The target is a protein of the carboxymuconolactone decarboxylase family. Its binding site is mostly helical and mixes nonpolar side chains with charged ones. All structures and binding outcomes here are computed predictions, and none comes from an experiment.

Target sequence: MSQVELLTAEQAPLLAQPFYARGDPGPIVRALAHVPELMEPALSFIAAAFGPSQLDSRLKEIVVLRVSAANRCHYCIETHTGVAQRMCFSAEEIAALRREAPPPSAWGDVEHALLAFSDALSDHPDKATASLRPLFGEAEIVELVTVGSATIMLNRFATSLGLPA

Starting binder, 77 residues: MKIKTKEEESKAYELVAKEFKGYGTIKTEEELDKAIEELAKKYGLSKEEVKKLIEKIYDEYASKFSDEVLDFLKEVL

Backbone model:
């Protein structure tokens, strides 16, 4: 049960309306609409962090789903299971990302480094990038940390407000 | 103030834009009209000038997110 009302288009204030223009924007946006001045900066940052970039989108989704699983954010786990399915991750890969099964034997150094990074980021951030350094350049490491940190922010937002999956 | 030049318009835009976030909770046309009246009095502008500025500010704000970005946000959030 959500801790705040999830505003409909009819309830949402003027500055929230652009985000409802394409239909129901989902629980995170509907909750943010209570504080419309935060919407543009927060959603711009999330769109940049999770959107197309120099990093392969599959690698970013590995981090998003695995961090969400490590933090036990049910909302984010279910959302990003759907995203991973649409990116054509296999059922075996998704089960691994959700921390429900061991990593597939086909995964190599890159995937294992991302899992280690994702598993460490919340509780041991000072050690989390060690697995990345042999495999990624500094810009990529900064971007992966940004993606992981944005995920943690969203995990805490969704969990603390009890947003429905 | 009076708007007769582009420089004056830009200054009026900046002043009104600073205030606009404070009116971001507006939900009705009546609330919007009241905000327009308050800003007009505060800065010595006509209601029509303020309305025009608010439309411009809102349009610029709304254009920051393309349909593609909005659809993407719906997918990932």
């Amino acid at each position: 049960m959500s801790q705040v009302e999830l505003l409909t288009a009819e309830q949402a204030p003027l500055l929230a309306q652009p985000f409802y223009a394409r239909g129901d924007p989902g629980p995170i946006v509907r909750a943010l609409a209570h504080v419309p001045e935060l919407m543009e900066p927060a959603l711009s940052f999330i769109a940049a962090a999770f959107g197309p970039s120099q990093l392969d989108s599959r690698l970013k989704e590995i981090v998003v789903l695995r961090v969400s699983a490590a933090n036990r954010c049910h909302y984010c786990i279910e959302t990003h299971t759907g995203v991973a399915q649409r990116m054509c991750f296999s059922a075996e890969e998704i089960a691994a990302l959700r921390r429900e099964a061991p990593p597939p034997s086909a995964w190599g150094d890159v995937e294992h480094a991302l899992l280690a990074f994702s598993d460490a980021l919340s509780d041991h951030p000072d050690k989390a990038t060690a697995s990345l350094r042999p495999l990624f350049g500094e810009a990529e490491i900064v971007e992966l940390v940004t993606v992981g940190s944005a995920t943690i922010m969203l995990n805490r937002f969704a969990t603390s407000l009890g947003l429905p999956a | 103030m009076k708007i007769k030049t582009k420089e004056e318009e830009s200054k009026a835009y900046e002043l009104v834009a600073k205030e606009f976030k404070g009116y971001g909770t507006i939900k009705t046309e009546e609330e919007l009209d009241k905000a327009i009246e308050e800003l007009a009095k505060k800065y010595g502008l006509s209601k029509e000038e303020v309305k025009k500025l608010i439309e411009k500010i809102y349009d610029e704000y709304a254009s920051k997110f393309s349909d593609e970005v909005l659809d993407f946000l719906k997918e990932v959030l």

The binder's first and third helices, and the loop after the first, meet the target around L14, L15 and P18. Its fourth helix runs past target R22 and F50. Each variant is compared with the parent sequence, meaning the best design up to that point.

## Variant 1: Y58F/E60Y

In the binder's third helix, Y58 rests on target L14 and P18, while E60 has no lasting contact. This pair of edits is predicted to reduce binding, so the parent stays.

F58 keeps the same partners and Y60 hydrogen-bonds to target E40, but binder Y61 loses its bond to the target's L15 backbone. Such losses may outweigh the gain, though neither edit can be blamed separately.

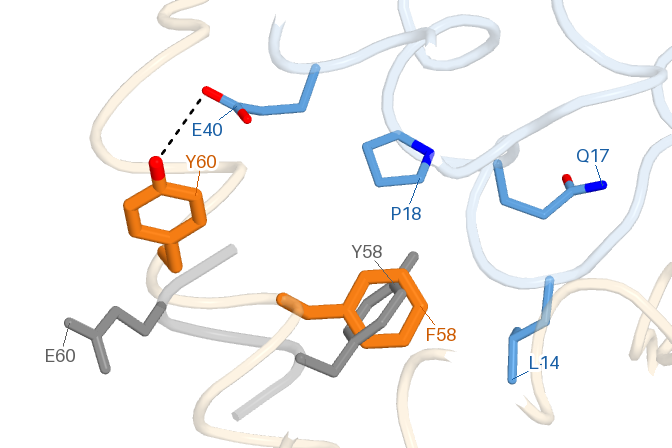
Y58F/E60Y near target L14, P18 and E40, with old side chains in gray, new ones in orange and target residues in blue. The close-ups each come from a single predicted structure, whose polar contacts are dashed; some don't hold up in repeat predictions, and the text doesn't count them.

## Variant 2: F20L/T25P

F20, in the first helix, lies against target L14 and L15. T25, in the following loop, grazes target P13 and P36. Against the parent sequence, predicted binding is weaker, and the pair is dropped.

L20 retains only L15, and the backbone hydrogen bond with target L14 passes from binder I26 to Y23. Binder Y61 again loses its bond to L15. The loop seems to settle differently, at a net cost.

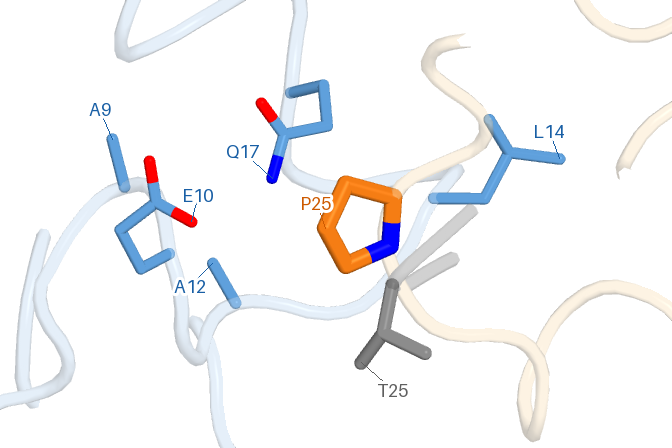
T25P near target E10, A12 and L14, with the old binder superposed on the new pose.

## Variant 3: K21R/Y61I

K21, in the first helix, only brushes target L15. Y61, in the third, bonds to the L15 backbone and contacts target L15, P18 and E40. Given these edits, the binder is predicted to bind better, and both are carried forward.

R21 forms a salt bridge with target E40, while I61 sits against P18, F19 and E40. Binder I26 and L32 also gain contact with target L14. Either charge pairing or a better nonpolar fit could be responsible.

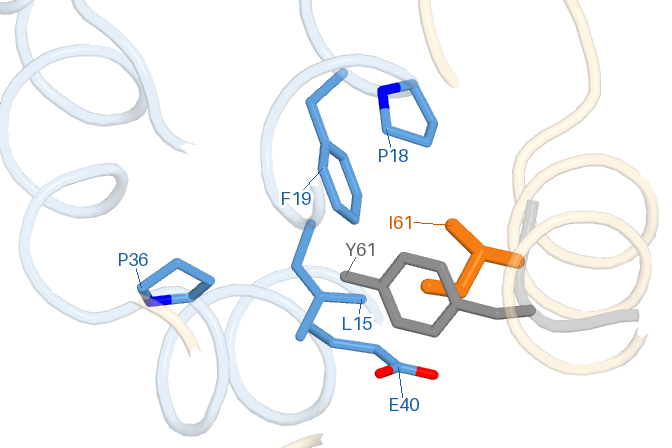
Y61I beside target L15, P18, F19 and E40.

## Variant 4: G24K

Loop residue G24 lightly touches target P13, P36 and E37. The lysine variant is predicted to bind less tightly than the parent and is set aside.

K24 reaches target H34 and pairs with E37, but binder R21 loses its salt bridge and Y58 its hydrogen bonds to the target backbone. Glycine is small and permits unusual backbone angles, so replacing it may disturb how the loop sits.

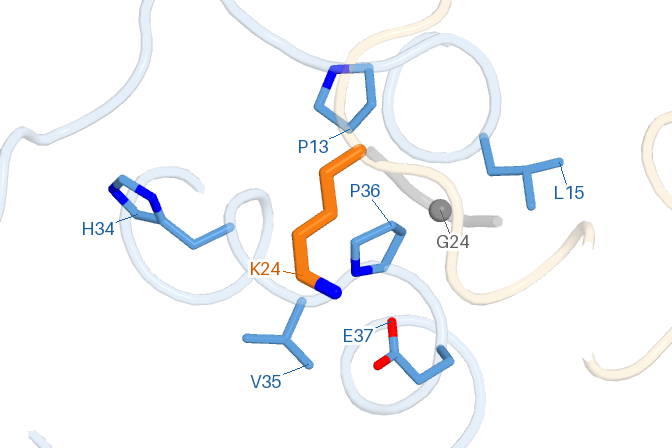
G24K near target H34, P36 and E37.

## Variant 5: Y58F

Binder Y58 now contacts target L14, L15 and P18 and hydrogen-bonds to the backbones of both leucines. With phenylalanine here, modelled binding appears enhanced, and F58 joins the parent.

The ring keeps all three partners without the hydroxyl. Burying a hydroxyl means stripping away its water, a cost those bonds may not repay. Variant 1 included this edit too, but with E60Y and a different parent.

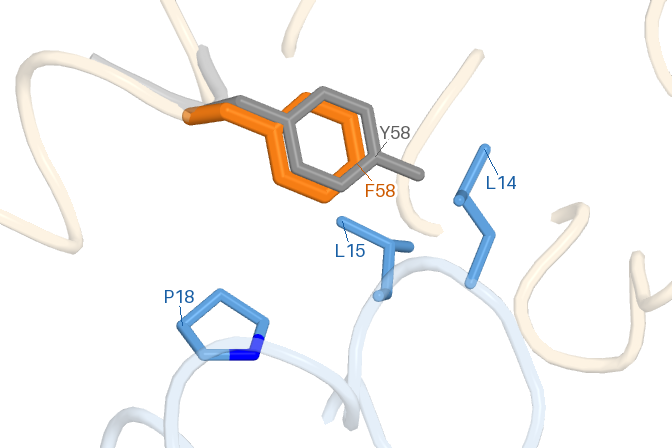
Y58F against target L14, L15 and P18.

## Variant 6: R21E

Binder R21 holds a salt bridge to target E40. The prediction for the charge reversal is greatly impaired binding, so arginine remains.

E21 lies against target E37, the bridge is gone, and binder F20 and I61 each lose a contact. Repulsion from the acidic E37 and E40 is the likely cause.

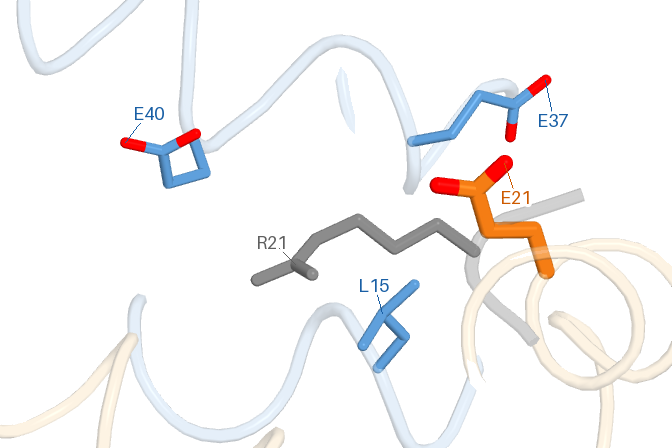
R21E near target E37 and E40.

## Variant 7: K27Q

Loop residue K27 hydrogen-bonds to the target's Q11 backbone and leans on P13. The edit does essentially nothing to predicted binding, and the parent is retained.

Q27 makes both contacts, suggesting that they need no positive charge.

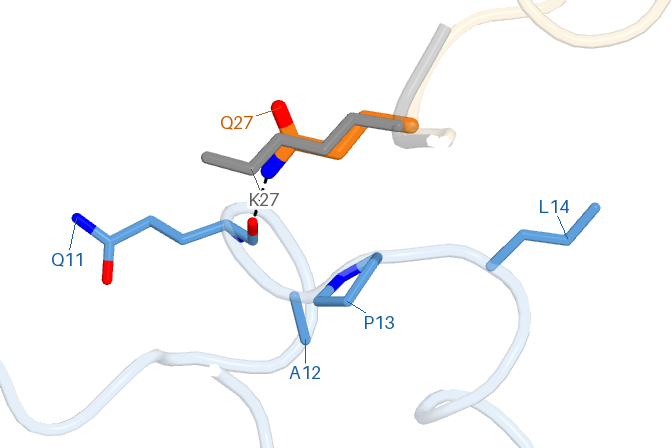
K27Q beside target Q11 and P13.

## Variant 8: G24K/S63E

G24 skims target P13, L15, P36 and E37, while S63, in the third helix, has no stable partner. Compared with the parent, computed binding is weaker, and neither edit is kept.

K24 contacts target V35 and P36 and pairs with E37, while binder K27 slips off P13. E63 makes no lasting contact. Variant 4 makes the lysine the likelier cause.

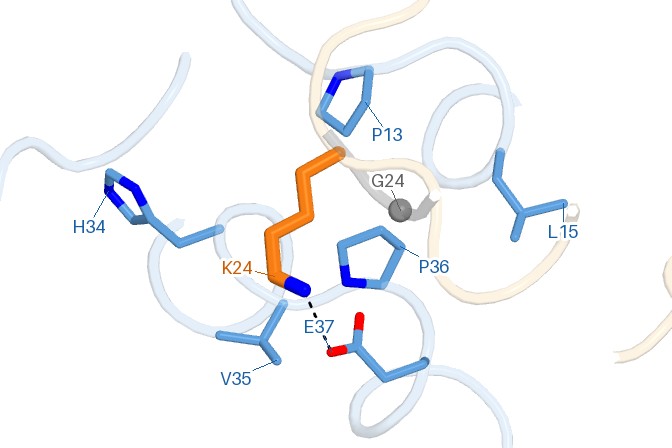
G24K near target V35, P36 and E37.

## Variant 9: L53A/F58Y

In the third helix, L53 makes no sustained target contact, and F58 covers target L14, L15 and P18. With these edits the binder is expected to bind worse, so the parent stands.

Y58 regains its two hydrogen bonds to the target backbone. The result agrees with variant 5, although A53, still out of contact, might also loosen the binder's own packing.

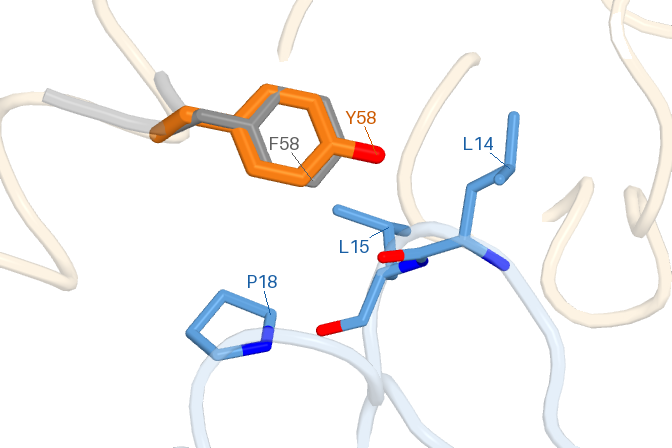
F58Y against target L14, L15 and P18.

## Variant 10: I26A/L77D

Loop residue I26 shares a backbone hydrogen bond with target L14. The terminal L77 nestles among target I28, I46 and L154, with a backbone bond to Y75. This variant is predicted to bind far less tightly and is discarded.

Both backbone bonds survive, but of the three nonpolar partners D77 keeps only I28. Binder V76 also stops packing against target H80. A carboxylate in this greasy pocket is probably costly, though the shortened A26 may contribute.

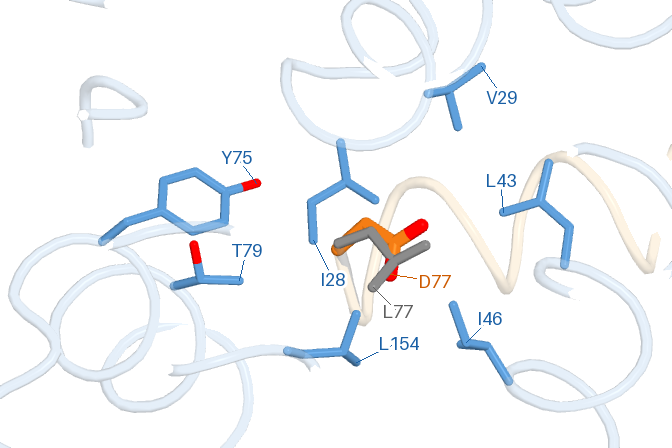
L77D among target I28, I46, Y75 and L154.

## Variant 11: G24K

This edit is tried alone on the parent containing F58, where G24 grazes target P13, L15, P36 and E37. With lysine present, modelled binding appears diminished, and glycine stays.

K24 again meets target V35, P36 and E37 as binder K27 leaves P13. S63E is therefore not needed for the decline seen in variant 8, and the salt bridge to E37 apparently cannot make up for losing glycine.

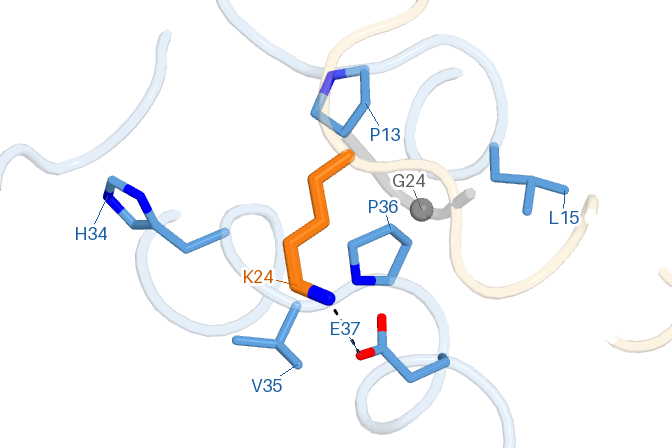
G24K beside target P13, V35, P36 and E37.

## Variant 12: F20W

Binder F20 rests on target L15. The computed result for tryptophan is severely impaired binding, and it is not adopted.

W20 contacts target L14 instead, and binder R21 and I61 both lose E40. The larger ring may push this part of the interface out of position.

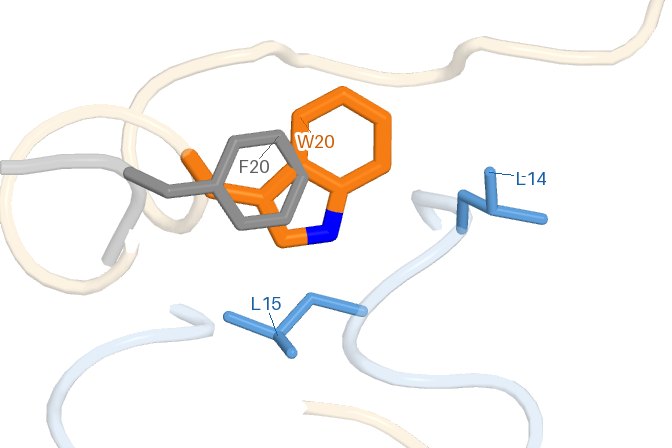
F20W near target L14 and L15.

## Variant 13: F58M/F72W

F58 lies on target L14, L15 and P18, and F72, in the fourth helix, on target F50 and G51. The pair's predicted effect is to reduce binding, leaving the parent unchanged.

M58 keeps the same partners. W72 adds target A47, but binder V76 loses its packing on F50 and H80. Crowding by tryptophan or a looser fit from flexible methionine could each explain the result.

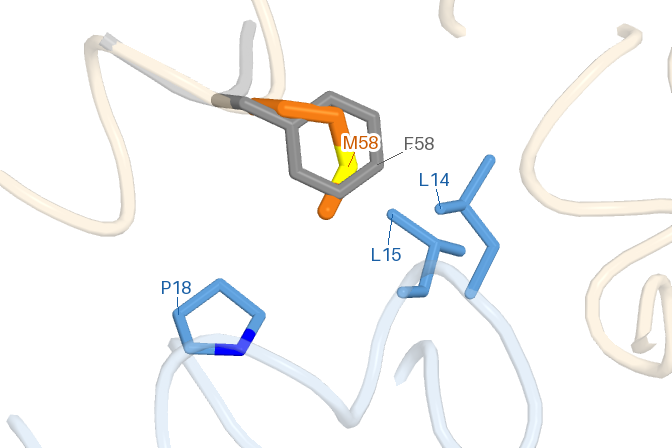
F58M against target L14, L15 and P18.

## Variant 14: G24F/F65Q

G24 sits lightly by target P13, L15, P36 and E37. F65, between the third and fourth helices, contacts target F19, L43 and S44. Relative to the parent, predicted binding is far weaker, and the edits are dropped.

The complex cannot be modelled reliably, so no new contacts can be read. Added bulk in the loop and loss of a nonpolar anchor are both plausible causes.

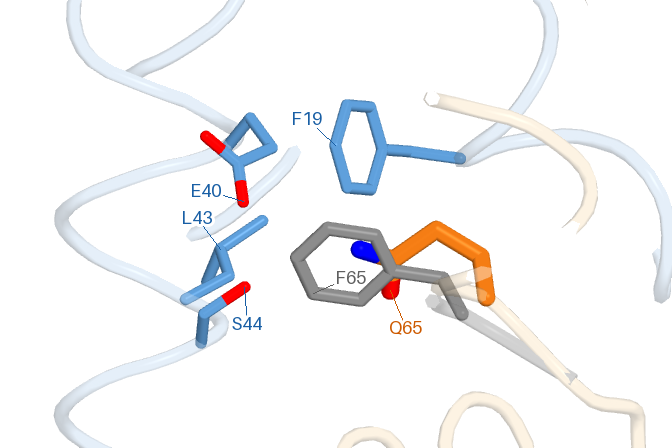
F65Q with target F19, E40, L43 and S44.

## Variant 15: G24M/F58Y

G24 has only glancing contacts, including target P36 and E37, while F58 covers L14, L15 and P18. Given this pair, the binder is predicted to bind much worse, so the parent is kept.

M24 reaches target V35, P36 and E37. Y58 loses L15 and makes no hydrogen bond to the target. Earlier variants favor glycine and phenylalanine at these positions, so two penalties may be combining.

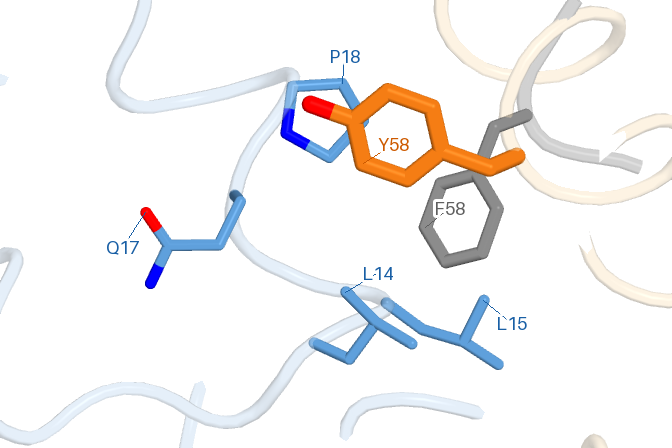
F58Y near target L14, L15 and P18.

## Variant 16: F20L/T25P

This pair returns on a parent that now has R21, F58 and I61. F20 contacts target L15, and T25 brushes target P13 and H34. The variant is predicted to bind more tightly and becomes the parent.

L20 only skims target L14 and L15, while P25 settles on Q11. Binder Y23 takes over the L14 backbone bond from I26 and also packs against L14. Binder R21 trades its E40 salt bridge for contact with E37.

Proline may stiffen a loop shape that suits this parent, but the contacts do not clearly explain the reversal from variant 2, and neither edit is isolated.

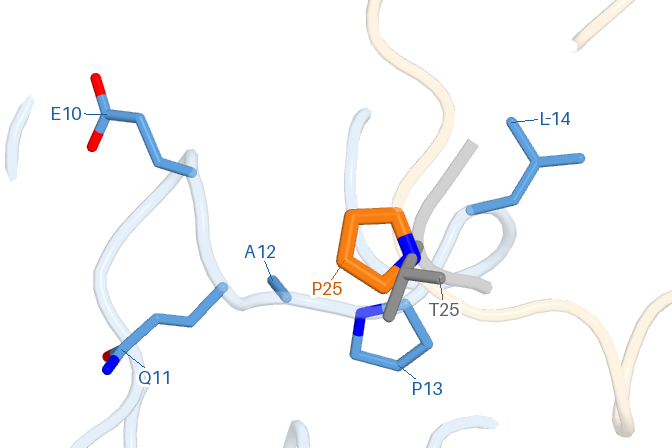
T25P near target Q11, P13 and L14, with the old binder overlaid on the new pose.

## Variant 17: A17K/E60Y

Neither A17, in the first helix, nor E60, in the third, holds a lasting target contact. With both edits present, computed binding appears unaffected, and the parent stays.

K17 grazes target L15 and Y60 leans on E40. These seem to be peripheral contacts of little net value.

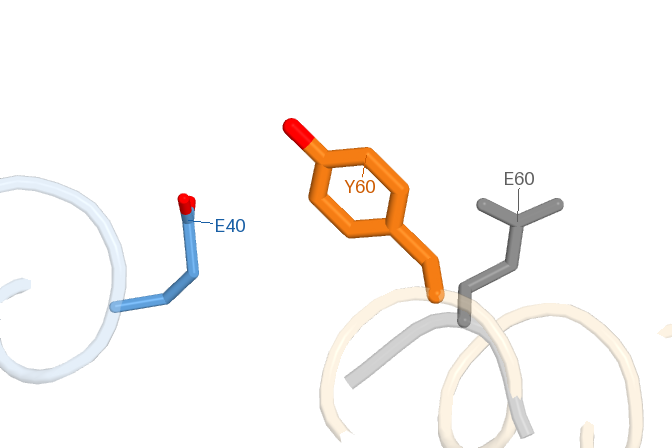
E60Y beside target E40.

## Variant 18: I26P

Binder I26 packs against target L14. The prediction for proline here is impaired binding, so isoleucine is retained.

P26 hardly reaches L14, and binder G24 loses its backbone bond to that residue, although R21 gains a salt bridge to target E37. A second consecutive proline probably distorts the loop while removing useful packing.

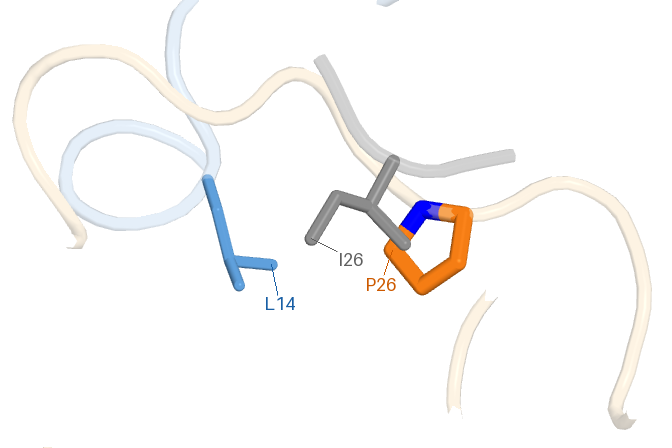
I26P beside target L14.

## What the target wants from a binder

The best design is variant 16, carrying F20L/K21R/T25P/Y58F/Y61I. It is predicted to bind far better than the starting binder, and its interface is modelled with confidence.

Final sequence: MKIKTKEEESKAYELVAKELRGYGPIKTEEELDKAIEELAKKYGLSKEEVKKLIEKIFDEIASKFSDEVLDFLKEVL

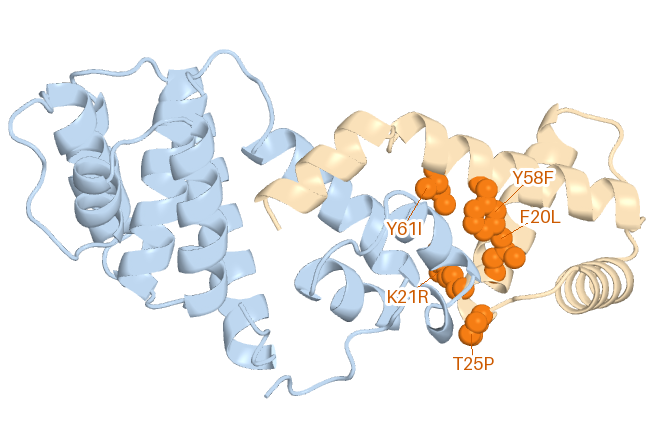
The final complex, with the target in pale blue, the binder in pale orange and side chains that differ from the start as orange spheres.

The predictions favor nonpolar cover for target L14, L15, P18 and F19, supplied by binder I26, F58, I61 and F65. At binder position 58, phenylalanine is preferred to tyrosine, even when tyrosine forms hydrogen bonds. The loop fares best with glycine at 24 and with its backbone bonded to target L14. L20 and P25 are favored as a pair, but only in the later parent. Position 21, facing target E37 and E40, suits a positive side chain.

At the other end, the modelled interface rests on binder F72 and V76 against target F50, and on L77 in the I28, I46 and L154 pocket. Binder D67 and D71 pair with target R22, and E75 with R86, although these salt bridges are never tested by an edit.

The predictions argue against glutamate at binder position 21, tryptophan at 20, larger residues at 24 and proline at 26. Polar replacements for F65 or L77 also look risky, though each is seen only alongside another edit.